# Mutating an antibody against DivK

The target is the polar-differentiation response regulator DivK from Brucella suis.

Target sequence, whose residues appear without a prefix: MTKSVMIVEDNELNMKLFRDLIEASGYETIRTRSGLEALDLAREHHPDLILMDIQLPEVSGLEVTKWLKDDEELRHIPVIAVTAFAMKGDEERIRQGGCEAYISKPISVPRFIETIKSYLGDA

Starting antibody Fv, with heavy (H:) and light (L:) chains each numbered sequentially: VH: EVQLVESGGGLVQPGGSLKLSCAASGFTFSGYYMNWVRQAPGKGLEWVARIYNEEHSYDTYYADSVKDRFTISRDDSKNTAYLQMNNLKTEDTAVYYCARLDPLEGGIFDYWGQGTLVTVSS VL: QTVVTQEPSLTVSPGGTVTLTCGSSTGAVKRGYLANWVQQKPGQAPRGLIGSTSNRNSGTPARFSGSLLGGKAALTLSGVQPEDEAEYYCLLLYKKIWVFGGGTKLTVL

Co-folded model of the target and the binder:
């Protein structure tokens, strides 16, 4: 069956880029601009992977990841952080928050695709 | 050591204008969201405005009580946040605090300045 | 217009336990309201104690804990100390706007 990636990203240009790259790789996408909607959407769609923008405007993606990992039905879904942060300690805080990996912005297309495939395999 | 220092308060007549500054040091200012909160004499706290960082295009939000009269801004090269206050009213009389909000730790207002007094009186 | 409601005052003996609550006119307080608790002592600037319902700031004593309880945000102080006498404000996020409660004056005696 086709594997799916849920994308949590509030920026329209980034969302389009991530969706296009993931769908061109043969995966389906579930998309939201709101971290507050992420748990409900994950329960509804059961994605195989979540791509989480950490710096969401209403709620931190780290907090949303913590909520996902506290949920018995959702904690198994790997979460990959996407971040533009370069503040001291950010990488450590992201790992401690439950993210499996992170991708820095601006993204490298080959690295982005490689990272997604490492979790989902070839389509 | 994290420090936030407000300045620019003073006495102004109704209808007047003031610009407040919040000088930051001891942390990476450009990464944080910045807020203004006010406290009228003998009263509680009231949130006034928020400015996001560059990642979110410096988007701004305001309490209804100040919308269209106040403008929050920042200059990351000077580590300073600002509050431009126009058409001031007597009910704007308050101590104005700046406070930072850590975008990674779930929205904690962790450090506050000591405040600057604005008095709007004829 | 969102109204955030706190007890006006509470009294607790040193060493006792007290729970402050924070309700919203918009309905039950949920995790997405990102409840903050702010302490202010007389003549001093406020300081943040807790954000996102239960996350203690690095300088916040362990006797302070935050939770959701009965559709409200709650701040529980266990083993209250005399220096905890202060005003405590709850702060909630709703539709991108932060709203303070009226504050709870905690008296320790």
């Amino acid at each position: 069956m086709t594997k799916s990636v849920m994308i949590v990203e509030d920026n329209e240009l980034n969302m389009k880029l991530f969706r296009d790259l993931i769908e061109a790789s043969g995966y389906e996408t579930i998309r939201t601009r709101s971290g507050l909607e992420a748990l409900d959407l994950a329960r509804e769609h059961h994605p195989d992977l979540i791509l989480m923008d950490i710096q969401l405007p209403e709620v931190s993606g780290l907090e949303v990841t913590k909520w996902l990992k506290d949920d018995e039905e959702l904690r198994h879904i790997p979460v990959i952080a996407v971040t533009a942060f370069a503040m001291k300690g950010d990488e450590e805080r992201i790992r401690q928050g439950g993210c499996e990996a992170y991708i820095s912005k601006p993204i490298s297309v080959p690295r982005f695709i490689e990272t997604i495939k490492s979790y989902l395999g070839d389509a | 050591e994290v420090q936030l220092v407000e300045s620019g308060g003073g006495l102004v007549q109704p209808g007047g204008s003031l610009k407040l500054s919040c000088a930051a040091s001891g942390f990476t200012f450009s990464g944080y969201y910045m807020n203004w909160v006010r406290q009228a004499p003998g009263k509680g706290l009231e949130w006034v405005a928020r400015i996001y960082n560059e990642e979110h295009s410096y988007d701004t939000y305001y309490a209804d009580s100040v919308k269209d009269r106040f403008t929050i801004s920042r200059d990351d090269s000077k580590n300073t946040a600002y509050l431009q206050m126009n058409n001031l009213k007597t009910e704007d009389t308050a101590v104005y605090y700046c406070a930072r909000l850590d975008p990674l730790e779930g929205g904690i207002f962790d450090y506050w300045g000591q405040g600057t007094l604005v008095t709007v009186s004829s | 217009q969102t109204v955030v409601t706190q007890e006006p005052s509470l009294t607790v003996s040193p060493g006792g336990t007290v729970t402050l609550t924070c309700g919203s006119s918009t309905g039950a307080v949920k995790r997405g309201y990102l409840a903050n608790w702010v302490q202010q002592k007389p003549g001093q600037a406020p300081r943040g104690l807790i954000g996102s319902t239960s996350n203690r700031n690095s300088g916040t004593p362990a006797r302070f804990s935050g939770s959701l309880l009965g559709g409200k945000a709650a701040l529980t102080l266990s083993g209250v100390q005399p220096e905890d006498e202060a005003e405590y404000y709850c702060l909630l996020l709703y539709k991108k706007i932060w709203v303070f409660g009226g504050g709870t004056k905690l008296t320790v005696l």

Nothing here is measured in a lab: every structure and every outcome is a computed prediction.

## Mutant 1

Q: L:Gly32 grazes Leu36 and Trp67. True or false: relative to the starting design, L:Gly32 to Ser is predicted to favor binding.

A: False; predicted binding is about the same, and the start remains the running best. Serine rests against Leu36, but the pose shifts and the heavy chain loses contact with Met87, so gains and losses may cancel.

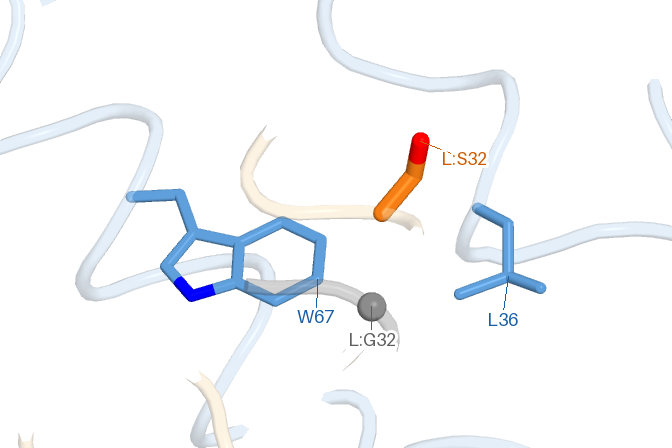
L:Gly32 to Ser, with the old residue in gray, the new one in orange, and target Leu36 and Trp67 in blue. Each close-up shows one of several predicted models, with close polar atoms joined by dashes; a bond that most other predictions lack is treated as absent in the text.

## Mutant 2

Q: H:Glu55 touches Gln55 and pairs with Lys105, but sits near the like-charged Asp53. L:Lys30 and L:Ala35 have no stable contacts. How do H:Glu55 to Leu, L:Lys30 to Arg and L:Ala35 to Pro stack up against the running best?

A: Roughly level in the prediction, so they are dropped. Leucine keeps the Gln55 contact and arginine brushes Asp40. Removing a repulsion may offset losing the salt bridge.

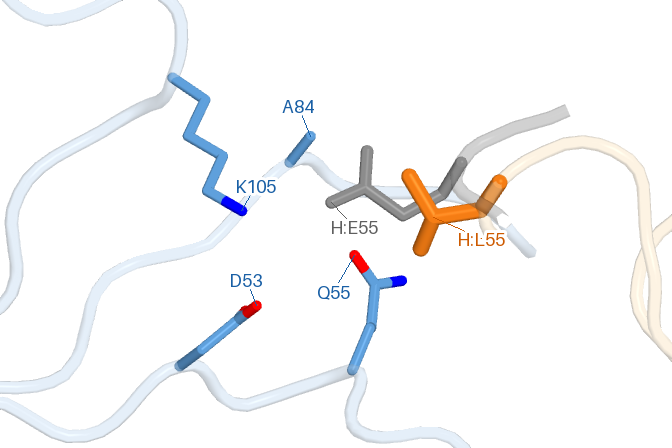
H:Glu55 to Leu, with target Asp53, Gln55, Ala84 and Lys105.

## Mutant 3

Q: H:Gly107, L:Lys30 and L:Ala35 have no lasting hold on DivK. Which way does binding move with H:Gly107 to Ala, L:Lys30 to Arg and L:Ala35 to Pro?

A: No real change is predicted, and the start stands. Alanine just reaches Glu58, while a shifted pose trades Met87 contacts for H:Tyr33 hydrogen bonds to the Leu56 and Pro57 backbone, apparently an even exchange.

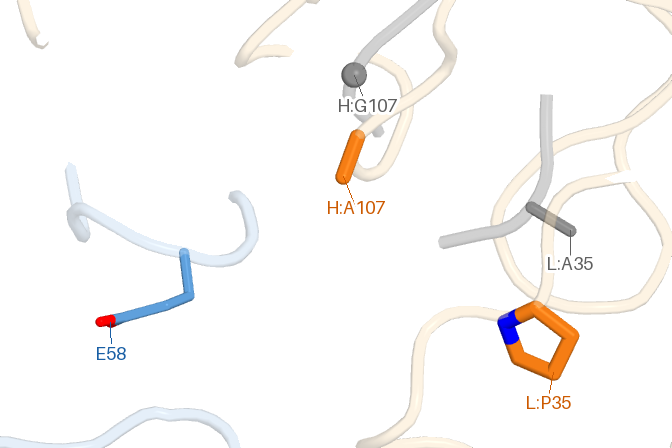
H:Gly107 to Ala and L:Ala35 to Pro, with target Glu58.

## Mutant 4

Q: H:His56 lies along Gln55, Leu56 and Pro57 and hydrogen-bonds to the Gln55 backbone. H:Tyr33 skims that loop, and H:Gly31 grazes Gln55 and Met87. Is it true that H:Gly31 to Trp, H:Tyr33 to Pro and H:His56 to Ala leave binding unaffected?

A: No, predicted binding drops sharply, and the mutant is discarded. No reliable pose emerges, so there are no contacts to read. Losing the histidine, constraining the backbone with proline and adding a bulky tryptophan could each contribute.

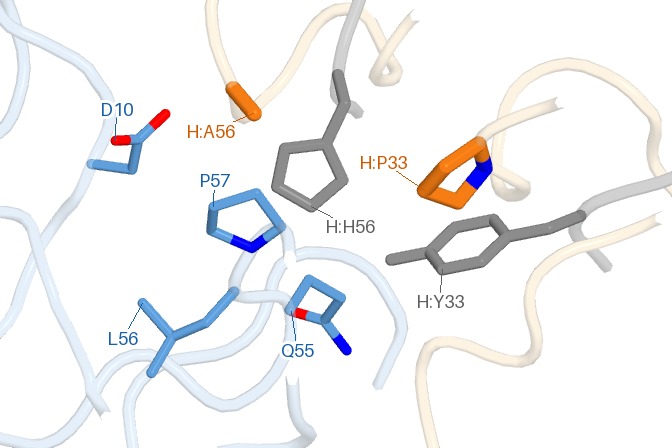
H:His56 to Ala and H:Tyr33 to Pro, with target Asp10, Gln55, Leu56 and Pro57.

## Mutant 5

Q: H:Thr28 touches Met87, H:Tyr52 covers Pro57 and bonds to its backbone, and H:Asn53 hydrogen-bonds to Gln55. What is the verdict on H:Thr28 to Met, H:Tyr52 to Ala and H:Asn53 to Ile: tighter, looser or the same?

A: Looser, as modelled, so none is kept. Methionine still meets Met87, but alanine loses Pro57 and isoleucine only brushes Gln55. These nonpolar side chains cannot replace the hydrogen bonds, which probably weakens the grip on the loop.

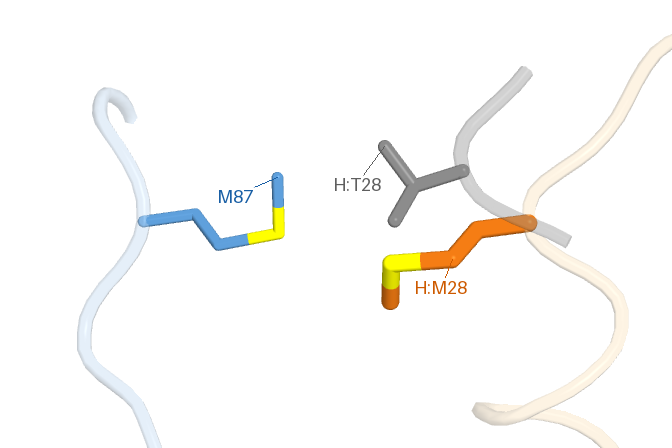
H:Thr28 to Met, with target Met87.

## Mutant 6

Q: L:Gly32 skims Leu36 and Trp67, while L:Tyr33 has no regular partner. Could you say whether L:Gly32 to Ser with L:Tyr33 to Asn is favorable?

A: Neutral in the prediction, so the start stays. Serine again meets Leu36 and asparagine finds no partner, suggesting that this tyrosine is dispensable.

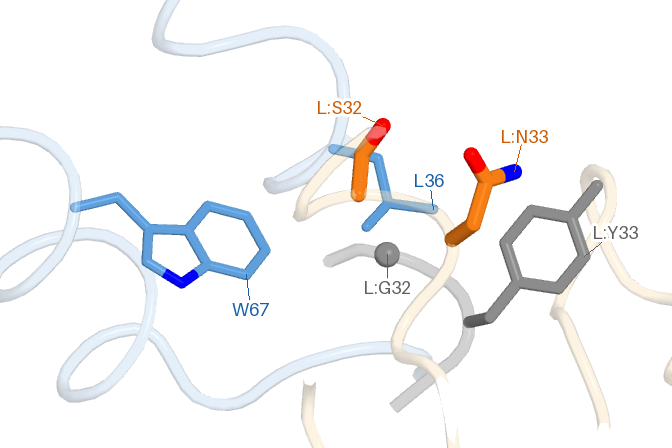
L:Gly32 to Ser and L:Tyr33 to Asn, with target Leu36 and Trp67.

## Mutant 7

Q: H:Pro103 rests on Gln55 and L:Arg31 on Trp67, while L:Gly32 grazes Leu36 and Trp67. True or false: H:Pro103 to Thr, L:Arg31 to His and L:Gly32 to Ser are predicted to favor binding.

A: True, slightly, and this becomes the running best. In a shifted pose, histidine keeps Trp67, serine meets Leu36, and H:Thr103 bonds backbone to backbone with Ser60. Replacing proline frees a backbone NH, which may help, though that mutation is not tested alone.

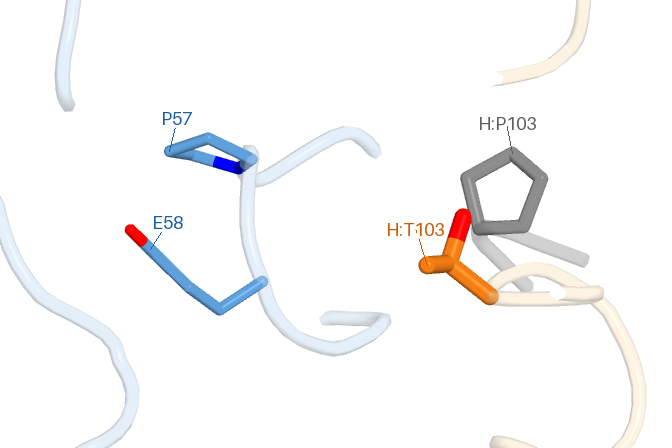
H:Pro103 to Thr, with the old binder laid onto the new pose beside target Pro57 and Glu58.

## Mutant 8

Q: H:Glu54, H:Gly107 and L:Tyr33 all lack stable contacts. How do H:Glu54 to Lys, H:Gly107 to Ala and L:Tyr33 to Asn compare with the running best?

A: Ahead of it in predicted binding, and all three carry forward. Alanine brushes Glu58 and H:Thr103 now leans on it, while lysine and asparagine gain no partner. These small changes do not clearly explain the gain.

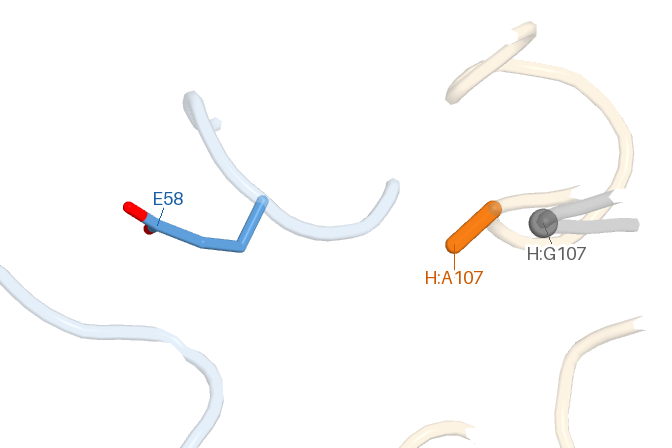
H:Gly107 to Ala, with target Glu58.

## Mutant 9

Q: L:Leu34 nestles among Leu36, Glu58, Val59 and Trp67, with L:His31 on Trp67 and L:Ser32 on Leu36. Which way does binding move with L:His31 to Asn, L:Ser32 to Gly and L:Leu34 to Ala?

A: Steeply downward in the prediction, so the running best holds. Asparagine keeps Trp67, but glycine and alanine make only glancing contacts and the pose shifts. The smaller residues probably leave a hydrophobic patch poorly covered.

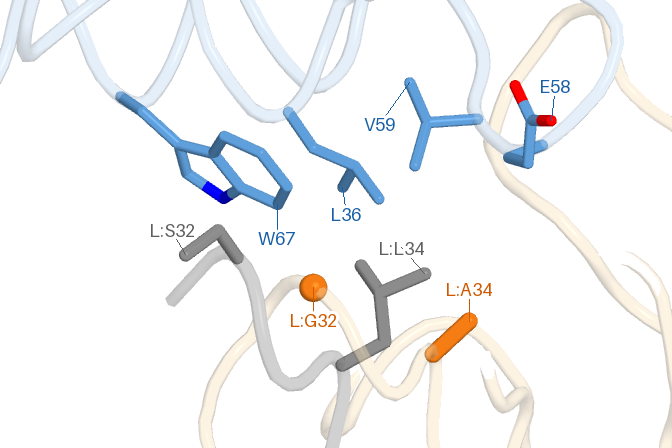
L:Leu34 to Ala and L:Ser32 to Gly, with target Leu36, Glu58, Val59 and Trp67.

## Mutant 10

Q: H:Thr103 touches Glu58 and bonds to Ser60, L:Asn55 hydrogen-bonds to Glu63, and L:Lys96 pairs with Glu58. Do H:Thr103 to Phe, L:Asn55 to Ser and L:Lys96 to Arg leave binding unaffected?

A: No, computed binding drops, and they are set aside. The Ser60 and Glu63 bonds survive, but phenylalanine and arginine both let go of Glu58, a plausible cause.

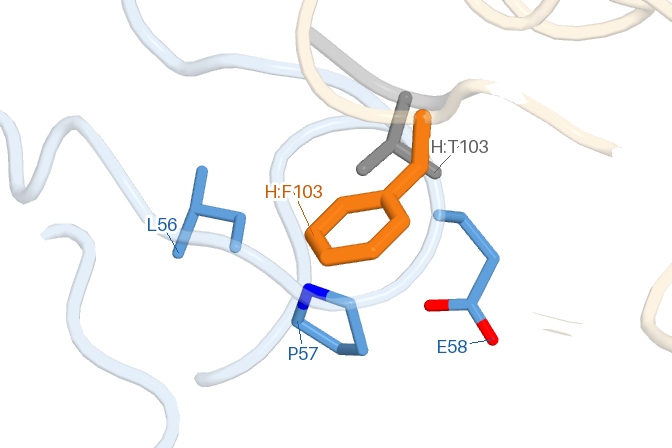
H:Thr103 to Phe, with target Leu56, Pro57 and Glu58.

## Mutant 11

Q: H:Tyr33 covers Pro57 and bonds to its backbone, L:Ser32 touches Leu36, and L:Lys96 pairs with Glu58. Is binding tighter, looser or the same with H:Tyr33 to Ser, L:Ser32 to Gly and L:Lys96 to Arg?

A: Looser, by prediction, and nothing carries forward. Arginine keeps the salt bridge this time, so the likelier costs are the serine falling short of Pro57 and the glycine's faint contact with Leu36.

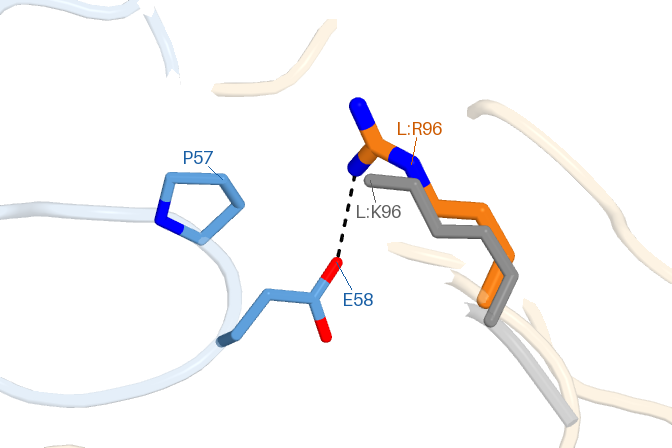
L:Lys96 to Arg, with target Pro57 and Glu58.

## Mutant 12

Q: H:Tyr33 and H:Tyr52 press against Pro57, bonding to its backbone and to Glu58 respectively, and L:Ser32 touches Leu36. Are H:Tyr33 to Gln, H:Tyr52 to Ile and L:Ser32 to Tyr favorable?

A: No, they are predicted to be unfavorable and are dropped. Glutamine keeps the backbone bond, but isoleucine only skims Pro57. L:Tyr32 reaches Leu36, Trp67 and Asp40, while L:Lys30 loses its Asp40 salt bridge. Losing the rings around Pro57 may outweigh the new contacts.

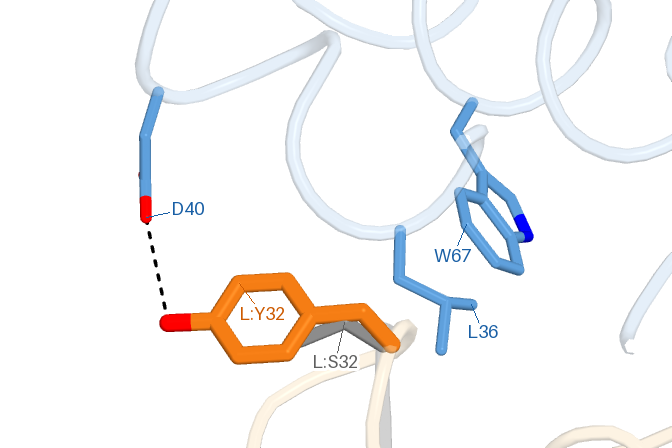
L:Ser32 to Tyr, with target Leu36, Asp40 and Trp67.

## Mutant 13

Q: L:Lys30 forms a salt bridge with Asp40. True or false: L:Lys30 to Arg is predicted to favor binding.

A: False; predicted binding is essentially unchanged, and lysine stays. Arginine makes the same bridge, so either positive side chain seems to serve.

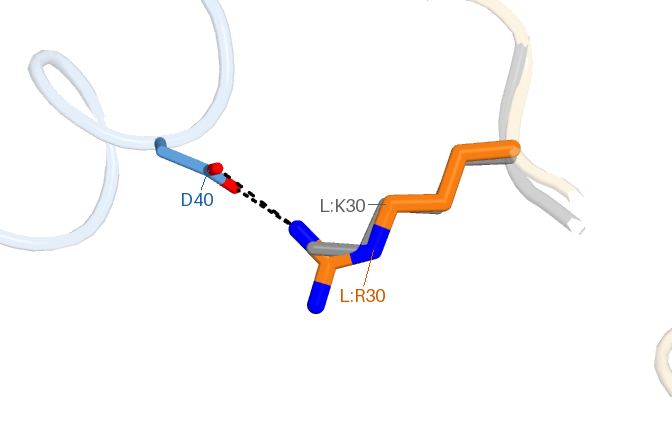
L:Lys30 to Arg, with target Asp40.

## Mutant 14

Q: L:His31 sits against Trp67 and L:Ser32 against Leu36. How do L:His31 to Met and L:Ser32 to Trp stack up against the running best?

A: Behind it in the prediction, so neither is kept. Methionine holds Trp67 and tryptophan spreads over Leu36, Leu39 and Trp67. As with tyrosine here, the L:Lys30 bridge to Asp40 disappears, suggesting that a large ring disturbs its neighbors.

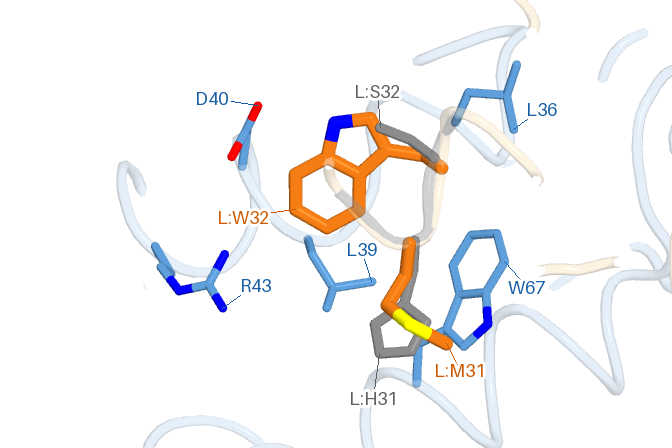
L:Ser32 to Trp and L:His31 to Met, with target Leu36, Leu39, Asp40, Arg43 and Trp67.

## Mutant 15

Q: H:Leu101 makes no consistent contact. Which way does binding move with H:Leu101 to Tyr?

A: Upward: predicted binding improves, giving a new running best. Tyrosine lies against Glu58 and hydrogen-bonds to its backbone. This lone mutation earns the credit, probably because the longer, hydroxyl-tipped side chain spans a gap that leucine cannot.

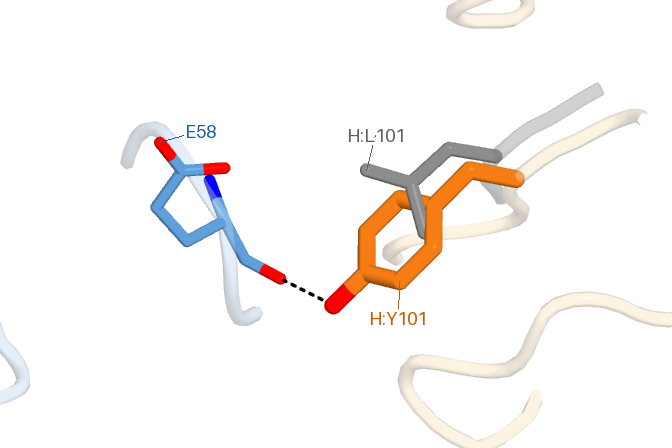
H:Leu101 to Tyr, with target Glu58.

## Mutant 16

Q: H:His56 touches Leu56 and Pro57, and L:Asn55 hydrogen-bonds to Glu63 and Lys66. Is it true that H:His56 to Tyr and L:Asn55 to Arg leave binding unaffected?

A: Yes, essentially, in the prediction, and the running best stays. Tyrosine keeps Pro57 and arginine forms a salt bridge with Glu63, but losing the Leu56 and Lys66 contacts may cancel any benefit.

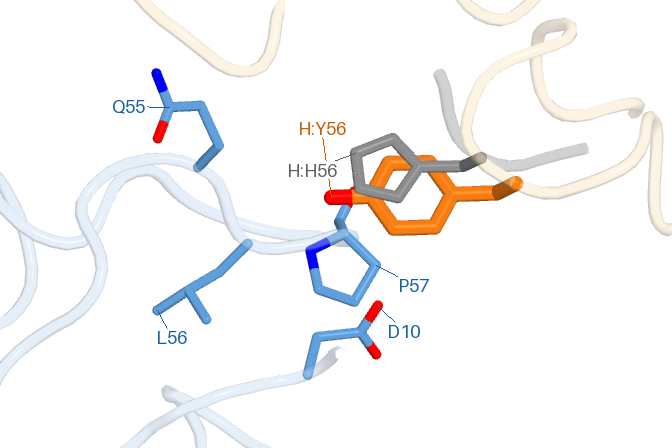
H:His56 to Tyr, with target Asp10, Gln55, Leu56 and Pro57.

## Mutant 17

Q: H:Gly31 now has no stable contact, and H:Glu55 only brushes Gln55. What is the verdict on H:Gly31 to Asp and H:Glu55 to Leu: tighter, looser or the same?

A: Tighter, as computed, and both are kept. Leucine settles against Gln55, H:His56 regains its Gln55 backbone bond, and aspartate has no partner. Unlike in mutant 2, leucine has no Lys105 bridge to sacrifice, which may explain the difference, though aspartate could also contribute.

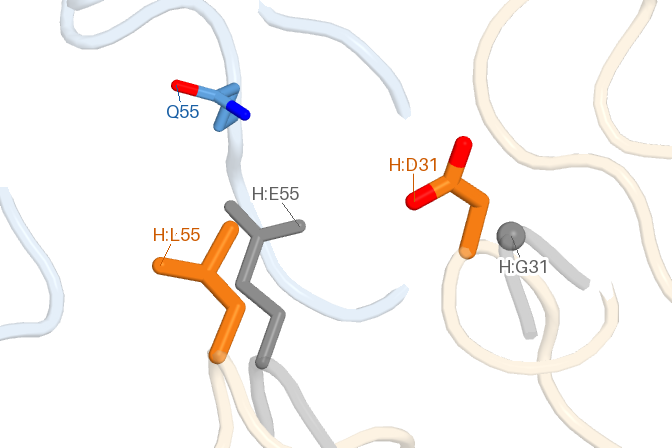
H:Glu55 to Leu and H:Gly31 to Asp, with target Gln55.

## Mutant 18

Q: H:Ala107 grazes Glu58 and Val59, L:His31 touches Trp67, and L:Leu34 sits among Leu36, Glu58, Val59 and Trp67. Could you say whether H:Ala107 to Pro, L:His31 to Thr and L:Leu34 to His are favorable?

A: No, they are predicted to be strongly unfavorable and are rejected. Without a trustworthy pose the reason is a guess: polar histidine may suit the hydrophobic patch badly, or proline may distort its loop.

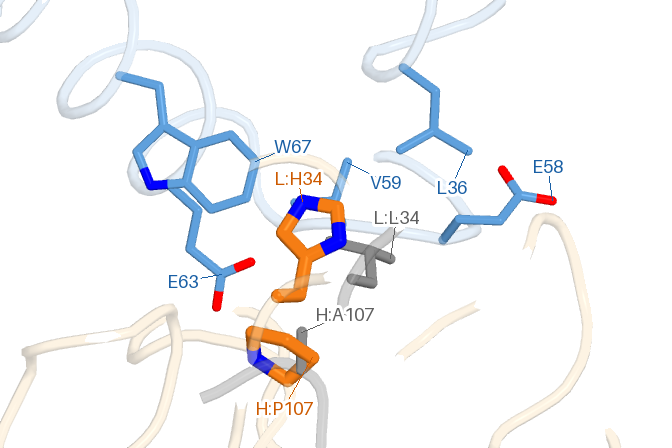
L:Leu34 to His and H:Ala107 to Pro, with target Leu36, Glu58, Val59, Glu63 and Trp67.

## What DivK wants from a binder

The overall best is mutant 17, which also inherits the mutations of mutants 7, 8 and 15 and is predicted to bind far better than the start.

Final sequence: VH: EVQLVESGGGLVQPGGSLKLSCAASGFTFSDYYMNWVRQAPGKGLEWVARIYNKLHSYDTYYADSVKDRFTISRDDSKNTAYLQMNNLKTEDTAVYYCARYDTLEGAIFDYWGQGTLVTVSS VL: QTVVTQEPSLTVSPGGTVTLTCGSSTGAVKHSNLANWVQQKPGQAPRGLIGSTSNRNSGTPARFSGSLLGGKAALTLSGVQPEDEAEYYCLLLYKKIWVFGGGTKLTVL

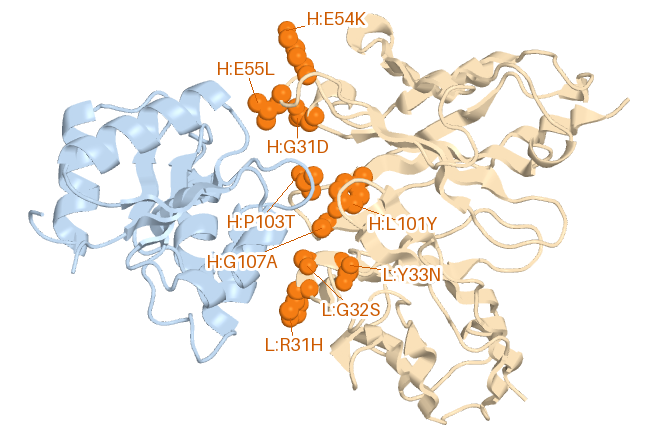
The whole final complex, with DivK in pale blue, the antibody in pale orange, and side chains that differ from the start as orange spheres.

The predictions favor a close grip on DivK's loop from Gln55 to Ser60. That means side chains that both pack and hydrogen-bond at H:Tyr33, H:Tyr52 and H:His56 around Pro57, and H:Tyr101 reaching the Glu58 backbone, the only gain traced to a single mutation. Positive H:Arg50 and L:Lys96 pair with Glu58, H:Leu55 rests on Gln55, and H:Thr103 bonds to the Ser60 backbone.

On the neighboring helices, they favor hydrophobic L:Leu34 against Leu36 and Trp67, supported by L:His31 and a small L:Ser32. A positive residue at L:30 meets Asp40, and hydrogen-bond donors at L:52 and L:55 meet Glu63.

The predictions disfavor removing the tyrosines around Pro57, making L:Leu34 small or polar, and placing a large ring at L:32, although each warning comes from combined mutations. Extra contact seems to help little when it displaces interactions already in place.